Scientist: The target is the small subunit of molybdopterin converting factor from Cunninghamellaceae: MGSVKVLYFARMADITKIASEQVELDPSLETVEDVLGVLLKKYDSDFAKLLDICMFAVDMEYVSRSHPLGPGQEMAIIPPVSGG

The starting antibody Fv, numbered sequentially along each chain, is: VH: QVQLVQSGAEVKKPGSSVKVSCKASGGSISDFIVSWVRQAPGQGLEWMGWIIPIFGVTNYAQKFQGRVIITADESSNTAYMELNSLKSEDTAVYYCAKGGDRRSAETGERGTGGLDIWGQGTMVTVSS VL: DIVLTQTPLSLPVSLGDQASISCRSSQSLLDSNGNYLLHWYLQKPGQSPKLLIYKASNRFSGVPDRFSGSGSGTDFTLKISRVEAEDLGVYFCSQTYTMMGYTFGAGTKLELK

Predicted structure:
């Protein structure tokens, strides 16, 4: 099935304690939103609150939560830097 | 249409630093990913890093980790690249270039995926 | 890291010739939308690079239709059906498959015989 690499920056990396991780895919995990759902089960409310104000990037482009993700791709979760 | 205009050529001594500016016009710097790419004389293109200016998030090529600082200033509509601890092999033309536009994600439109607008380049010469 | 290998490094031509430049990727550049995230740039003498072809086969705005891109998986080709003087310069392929950085090919210099 393969996996997607999720990249964490700034406060998001502080919350997760890691710079990146692999999320294993199954047939139900097709989009950014689906992968975020997996991460929301793994992390607590601090992660969820910050995630609500994040942007996402794939393939050097800003993407929406509906953007498709497939095996071998990377997704950056980009939080506000200044805590604003 | 967006245009990127860079600061002028610089001559530097080894061990010093350089800070190159990249001013956007025809659009807001906060709306797109900015990359910095360099080219040594007679050589190919080498990516240095990117910034997502709206949030100030950066990512640097491993080769430049610890020596490069990329910033953006929304009020002046300008991105900056600072390279520290200069060596003779840092002699190159330094380019800024526009990547993906964040407004495309909001509308669902896809961009090119490439670097579609480049600054004119800034020659930095490092010599004793 | 994704490595892009361009061949040839130098391509001497006469005006009016067809030219073909290859770029090979160390891994597949196919995204989940069916796009190949491989781009071509032309750098004319004394100028900055300019985007020519994006996502393997799409001409950027203002690029003449004598330029075409093709390829799949790991092997990509840029073709020029009839070389004109304004086409001379160095051609670079590049990929945007990862967020951790771009990779550029070493370049192919298109020059007169």
């Amino acid at each position: 099935m393969g996996s997607v690499k999720v990249l964490y920056f700034a406060r998001m990396a502080d919350i997760t304690k890691i710079a990146s991780e692999q999320v294993e895919l199954d047939p139900s995990l097709e989009t950014v939103e689906d992968v975020l759902g997996v991460l929301l089960k793994k992390y607590d409310s601090d992660f969820a609150k910050l995630l609500d104000i994040c942007m996402f990037a794939v393939d050097m482009e800003y993407v929406s939560r509906s953007h498709p993700l497939g095996p071998g791709q990377e997704m950056a979760i980009i939080p506000p830097v200044s805590g604003g | 249409q967006v245009q990127l205009v860079q600061s002028g050529a610089e001559v530097k001594k080894p061990g010093s630093s350089v800070k190159v500016s990249c001013k956007a016009s025809g659009g807001s710097i906060s709306d797109f990913i900015v990359s910095w790419v360099r080219q040594a004389p007679g050589q190919g293109l080498e990516w240095m890093g990117w910034i997502i200016p709206i949030f100030g998030v950066t990512n640097y090529a491993q080769k430049f980790q610890g020596r490069v600082i990329i910033t953006a200033d929304e009020s002046s509509n300008t991105a900056y690249m600072e390279l520290n601890s200069l060596k003779s092999e840092d002699t190159a033309v330094y380019y800024c270039a526009k990547g993906g536009d964040r407004r495309s994600a909001e509308t669902g439109e896809r961009g090119t995926g490439g670097l579609d607008i480049w600054g004119q380049g800034t020659m930095v010469t490092v010599s004793s | 890291d994704i490595v892009l290998t361009q061949t040839p490094l130098s391509l001497p031509v006469s005006l009016g010739d067809q030219a073909s430049i290859s770029c090979r990727s160390s891994q597949s550049l196919l995204d989940s939308n069916g796009n190949y995230l491989l781009h071509w740039y032309l750098q004319k003498p004394g100028q900055s690079p300019k985007l020519l072809i994006y996502k393997a086969s799409n001409r950027f705005s203002g690029v003449p239709d004598r330029f075409s891109g093709s390829g799949s998986g790991t092997d990509f080709t840029l073709k020029i059906s009839r070389v004109e003087a304004e086409d001379l310069g160095v051609y670079f392929c590049s990929q945007t498959y990862t967020m951790m950085g771009y990779t550029f090919g070493a370049g192919t210099k298109l020059e007169l015989k």

Where do they meet?

Colleague: Every structure and binding outcome here is a computational prediction, not a measurement. Heavy-chain CDR-H2 covers a hydrophobic patch including the target's Phe9, Met55 and Ile78. CDR-H3 and the light-chain loops surround the target's Asp59 to Val63 loop, with CDR-L3 also reaching its Glu74.

Scientist: Does heavy-chain G56R with light-chain Y102G compromise recognition?

Colleague: Yes, predicted recognition suffers severely. Heavy-chain Gly56 grazes target Val81, and light-chain Tyr102 rests against target Met60. The variant has no reliable pose, so crowding from arginine and loss of the ring are only possible explanations.

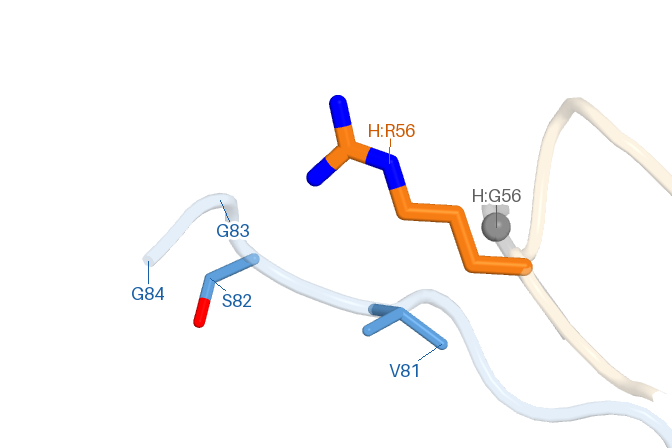
Heavy-chain G56R near target Val81 to Gly84, with the old side chain gray, the new one orange and target residues blue, as in every close-up. These views use one predicted model apiece and draw its polar contacts as dashes; the discussion ignores those that don't recur across predictions.

Scientist: How does light-chain L37M with G101L stack up against the incumbent, our best design so far?

Colleague: Behind it in predicted binding. Light-chain Leu37 lies against target Asp59, while Gly101 in CDR-L3 brushes target Met60. Flexible methionine or bulky leucine may fit poorly, but the variant's placement is uncertain.

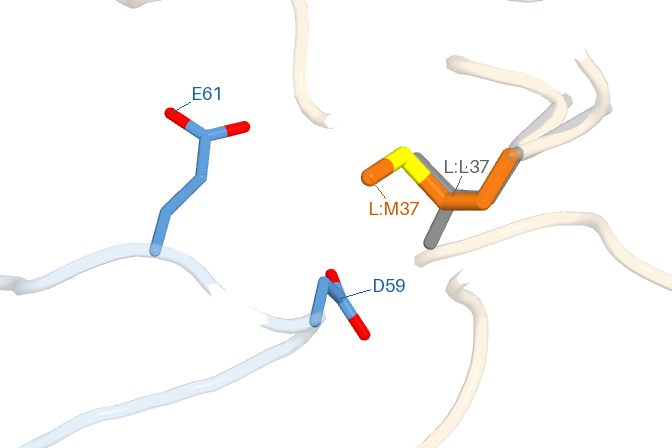
Light-chain L37M, overlaid on the earlier pose, near target Asp59 and Glu61.

Scientist: Do heavy-chain G113H and light-chain G101S leave the target bound more firmly?

Colleague: No, much less firmly, the predictions say. Heavy-chain Gly113 in CDR-H3 hydrogen-bonds to target Glu61 through its backbone. Replacing either glycine could distort its loop, though no dependable pose emerges to show that.

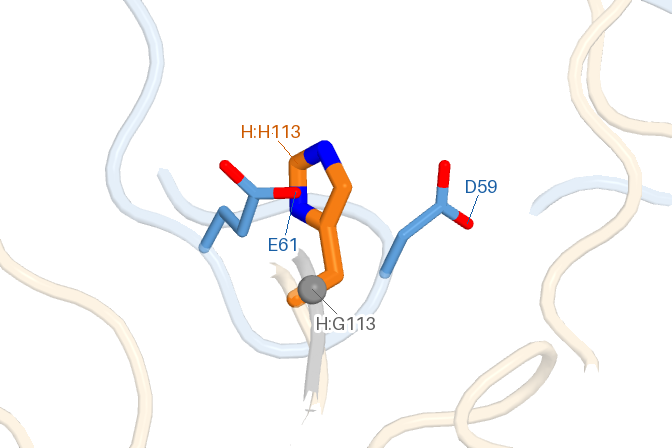
Heavy-chain G113H, overlaid on the earlier pose, near target Asp59 and Glu61.

Scientist: Evaluate heavy-chain A105I with light-chain D31R: better, worse or equivalent?

Colleague: A better predicted binder, and the new incumbent. In CDR-H3, Ile105 keeps alanine's contacts with target Tyr62 and Val63 and extends to Ser64. In CDR-L1, Asp31 faces the like charge of target Asp59, whereas Arg31 forms a salt bridge with it and touches target Gln73. Heavy-chain Phe55 also gains a backbone hydrogen bond to target Val81, though light-chain Met99 loses some packing. Fuller coverage and complementary charge plausibly help, but this step cannot separate them.

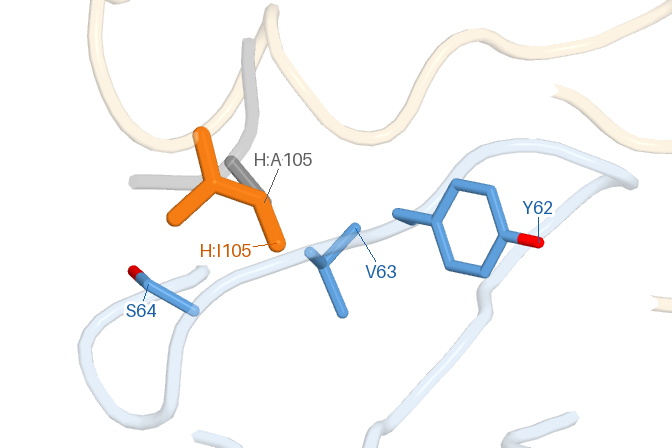
Heavy-chain A105I beside target Tyr62, Val63 and Ser64.

Scientist: Do heavy-chain I105S and light-chain R31D compromise recognition?

Colleague: Yes, predicted recognition declines. Small, polar Ser105 keeps target Tyr62 but loses Val63 and Ser64, and Asp31 trades the salt bridge for repulsion from target Asp59. Light-chain Met99 regains its packing, apparently without compensating.

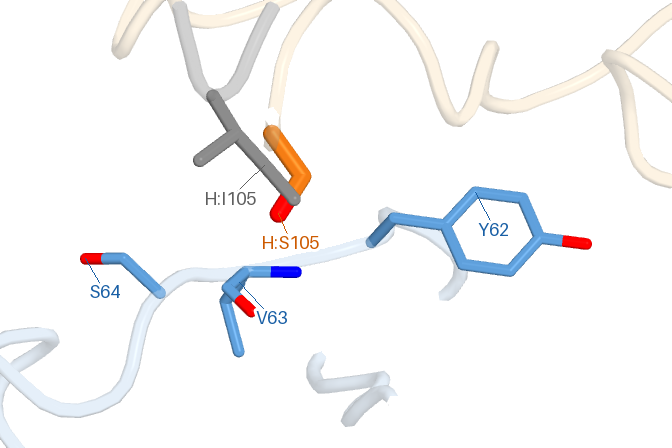
Heavy-chain I105S beside target Tyr62, Val63 and Ser64.

Scientist: How does heavy-chain G113Y alone stack up?

Colleague: Far behind in predicted binding, with no trustworthy pose. This isolates the glycine whose backbone bonds to target Glu61. Since the histidine variant also fares badly, I infer that the position lacks room for a ring or needs glycine's backbone freedom.

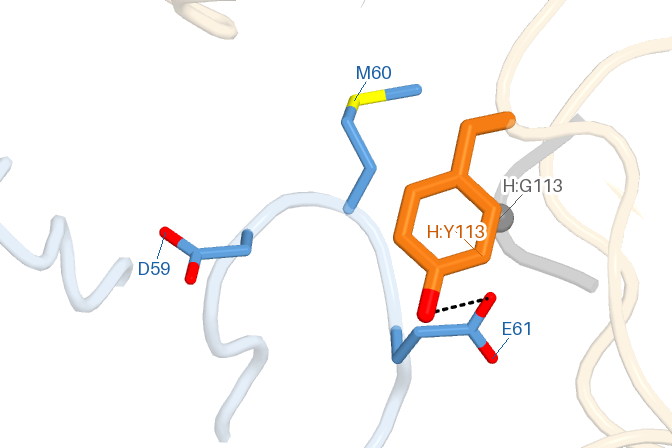
Heavy-chain G113Y near target Asp59, Met60 and Glu61.

Scientist: Is the target held more firmly with heavy-chain F55L and light-chain G101D?

Colleague: No, the predicted hold is far weaker. Heavy-chain Phe55 spreads over target Met55, Ile78, Pro79 and Pro80, while light-chain Gly101 makes no lasting contact. Leucine offers less surface, and aspartate adds charge near an acidic loop. With the pose unresolved, either could matter.

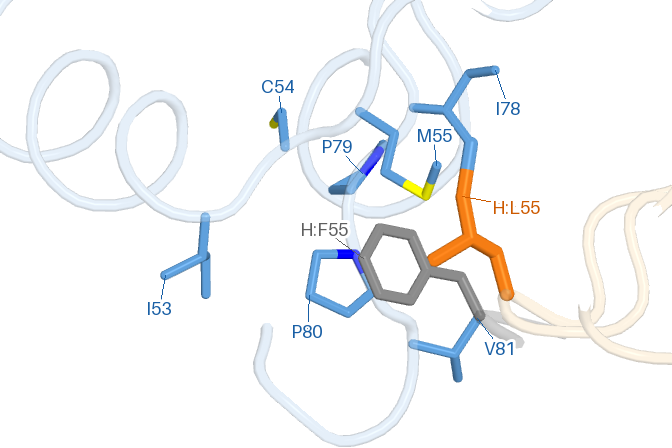
Heavy-chain F55L among target Ile53 to Met55 and Ile78 to Val81.

Scientist: Evaluate heavy-chain I105A with light-chain N33S.

Colleague: A worse predicted binder. Alanine shortens the side chain covering target Tyr62 to Ser64, and light-chain Asn33 only skims target Gln73. That fits a preference for bulk at heavy-chain 105, but the paired replacement and uncertain pose leave it unproven.

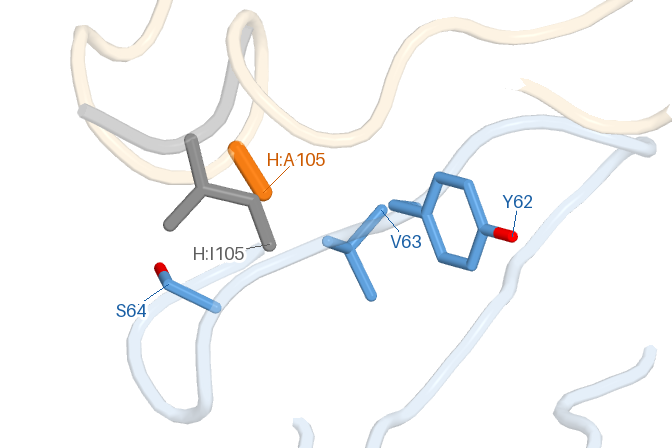
Heavy-chain I105A beside target Tyr62, Val63 and Ser64.

Scientist: Do heavy-chain G56A and R110Y compromise recognition?

Colleague: Yes, heavily, in the predictions. Heavy-chain Gly56 and Arg110 only brush target Val81 and Glu61, respectively, and the variant has no convincing pose, so contacts explain little. Glycine may shape the CDR-H2 turn, and arginine may suit the acidic surroundings.

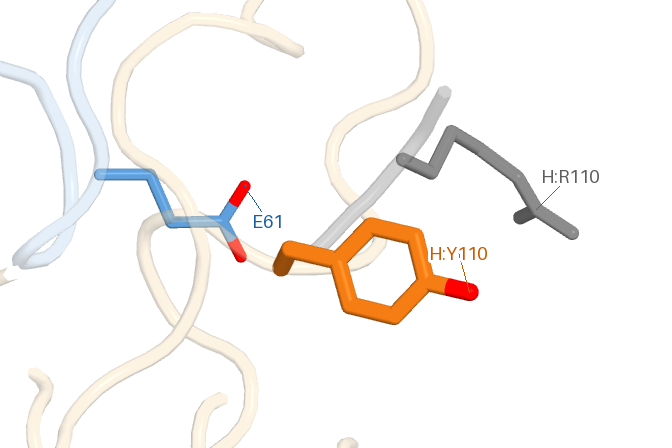
Heavy-chain R110Y, overlaid on the earlier pose, near target Glu61.

Scientist: Where does heavy-chain I52D with light-chain R31D stand against the incumbent?

Colleague: Far behind in modelled binding, and without a reliable placement. Heavy-chain Ile52 nestles against target Tyr62 and Ile78, where burying a charge should be costly. Light-chain Asp31 also cannot keep arginine's salt bridge to target Asp59.

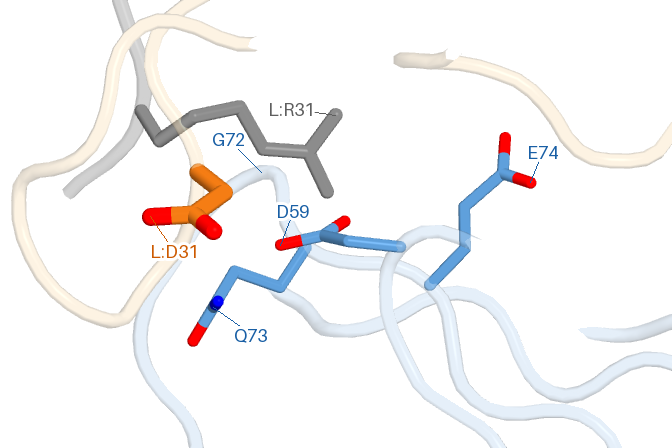
Light-chain R31D, overlaid on the earlier pose, near target Asp59 and Gly72 to Glu74.

Scientist: I'm curious whether heavy-chain V57F binds the target more firmly.

Colleague: No, it is predicted to bind far less firmly. Heavy-chain Val57 fits against target Phe9 and Ile78. Phenylalanine is hydrophobic too, so size or shape is the likely problem, although no firm pose confirms a clash.

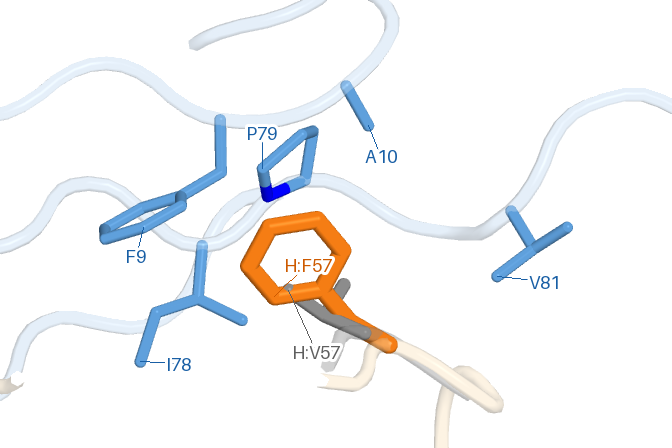
Heavy-chain V57F near target Phe9, Ala10, Ile78, Pro79 and Val81.

Scientist: Heavy-chain G100Y with light-chain G101F: better, worse or equivalent?

Colleague: Worse, by prediction. Heavy-chain Gly100 skims target Met60, Glu61 and Tyr62, while light-chain Gly101 has no steady partner. The rings may crowd their loops, but the variant's pose is too uncertain to tell.

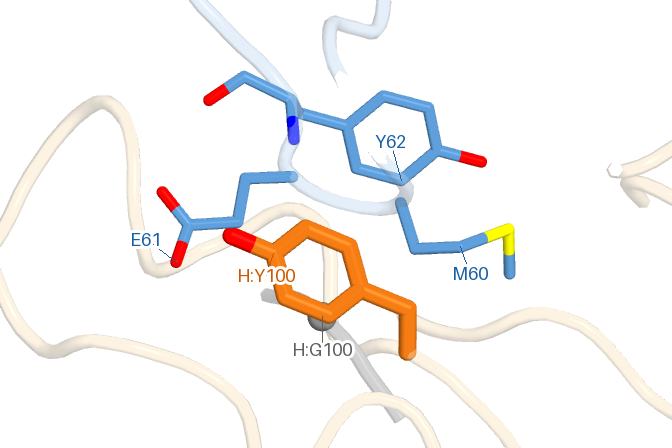
Heavy-chain G100Y near target Met60, Glu61 and Tyr62.

Scientist: Does light-chain S32G compromise recognition?

Colleague: No, predicted recognition improves greatly, making this the incumbent. Light-chain Ser32 rests on target Gly70 and Pro71, whereas Gly32 forms a backbone-to-backbone hydrogen bond with target Gly72. Light-chain Arg31 switches its salt bridge from target Asp59 to Glu74, and light-chain Asn33 now hydrogen-bonds to that aspartate and leans on target Gln73. Some packing goes, including heavy-chain Trp50 against target Met60. Glycine's flexibility probably lets CDR-L1 settle into a better polar network.

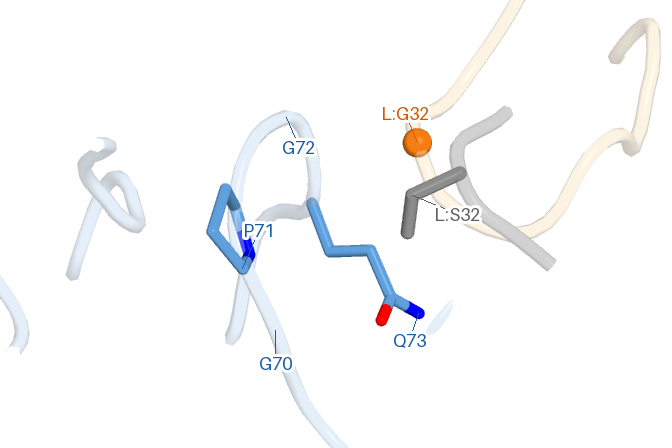
Light-chain S32G beside target Gly70 to Gln73.

Scientist: How does heavy-chain R110Y with light-chain R31S compare?

Colleague: Far behind in predicted binding, with no credible pose. Light-chain Ser31 cannot reproduce the salt bridge to target Glu74, and heavy-chain Tyr110 removes a positive charge near target Glu61. Either loss could contribute.

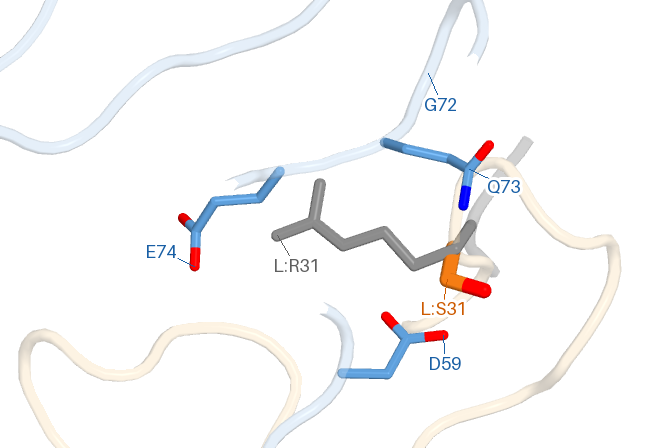
Light-chain R31S, overlaid on the earlier pose, near target Asp59 and Gly72 to Glu74.

Scientist: Does light-chain L37V leave the target bound more firmly?

Colleague: No, less firmly in the model. Light-chain Leu37 reaches target Asp59, but shorter valine keeps no stable contact. The methionine variant also falls behind, albeit with a second replacement, so leucine's shape may matter as well as its length.

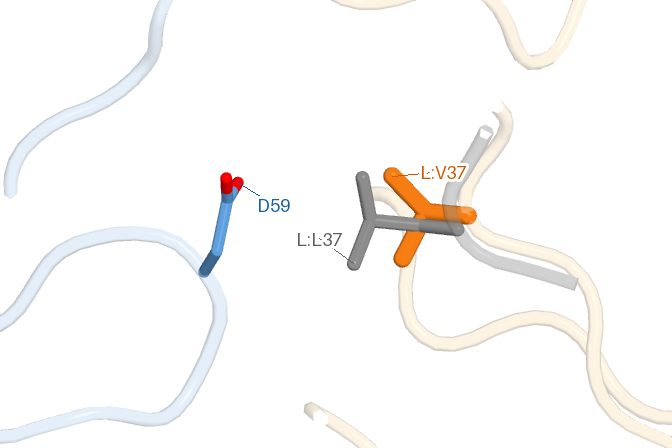
Light-chain L37V beside target Asp59.

Scientist: Which design comes out best overall?

Colleague: The one carrying heavy-chain A105I and light-chain D31R and S32G. Its predicted binding is far better than the start's, with moderate confidence in the interface: VH: QVQLVQSGAEVKKPGSSVKVSCKASGGSISDFIVSWVRQAPGQGLEWMGWIIPIFGVTNYAQKFQGRVIITADESSNTAYMELNSLKSEDTAVYYCAKGGDRRSIETGERGTGGLDIWGQGTMVTVSS VL: DIVLTQTPLSLPVSLGDQASISCRSSQSLLRGNGNYLLHWYLQKPGQSPKLLIYKASNRFSGVPDRFSGSGSGTDFTLKISRVEAEDLGVYFCSQTYTMMGYTFGAGTKLELK

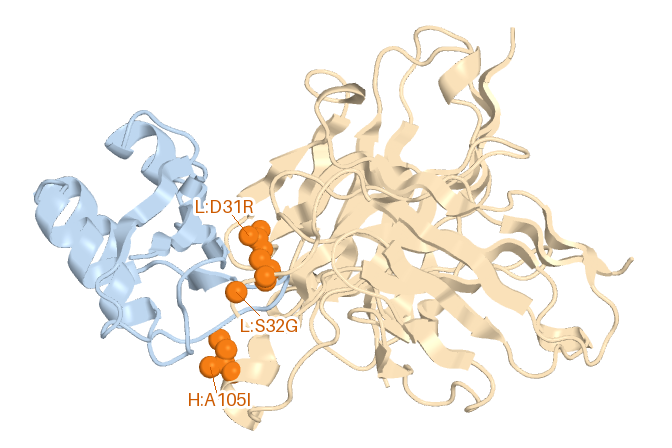
The final complex, target pale blue and binder pale orange, with side chains that differ from the start as orange spheres.

Scientist: What does this target want from a binder?

Colleague: The predictions favor fitted hydrophobic side chains over the target's Phe9, Met55, Tyr62 and Ile78 patch: heavy-chain Trp50, Ile52, Phe55 and compact Val57, with Ile105 extending along target Tyr62 to Ser64. Light-chain Tyr102 covers target Met60, and light-chain Leu37 reaches target Asp59.

The target's acidic residues suit positive charges and hydrogen-bond donors: light-chain Arg31 for Glu74, light-chain Lys55 for Glu61, and light-chain Asn33 and Asn35 for Asp59. Glycine is favored at light-chain 32 and heavy-chain 113.

The predictions argue against rings at heavy-chain 57 or 113 and a shorter side chain at light-chain 37. Less certainly, since these replacements come in pairs, they discourage aspartate at light-chain 31 or heavy-chain 52, shrinking heavy-chain Ile105, and replacing heavy-chain Gly56 or light-chain Gly101.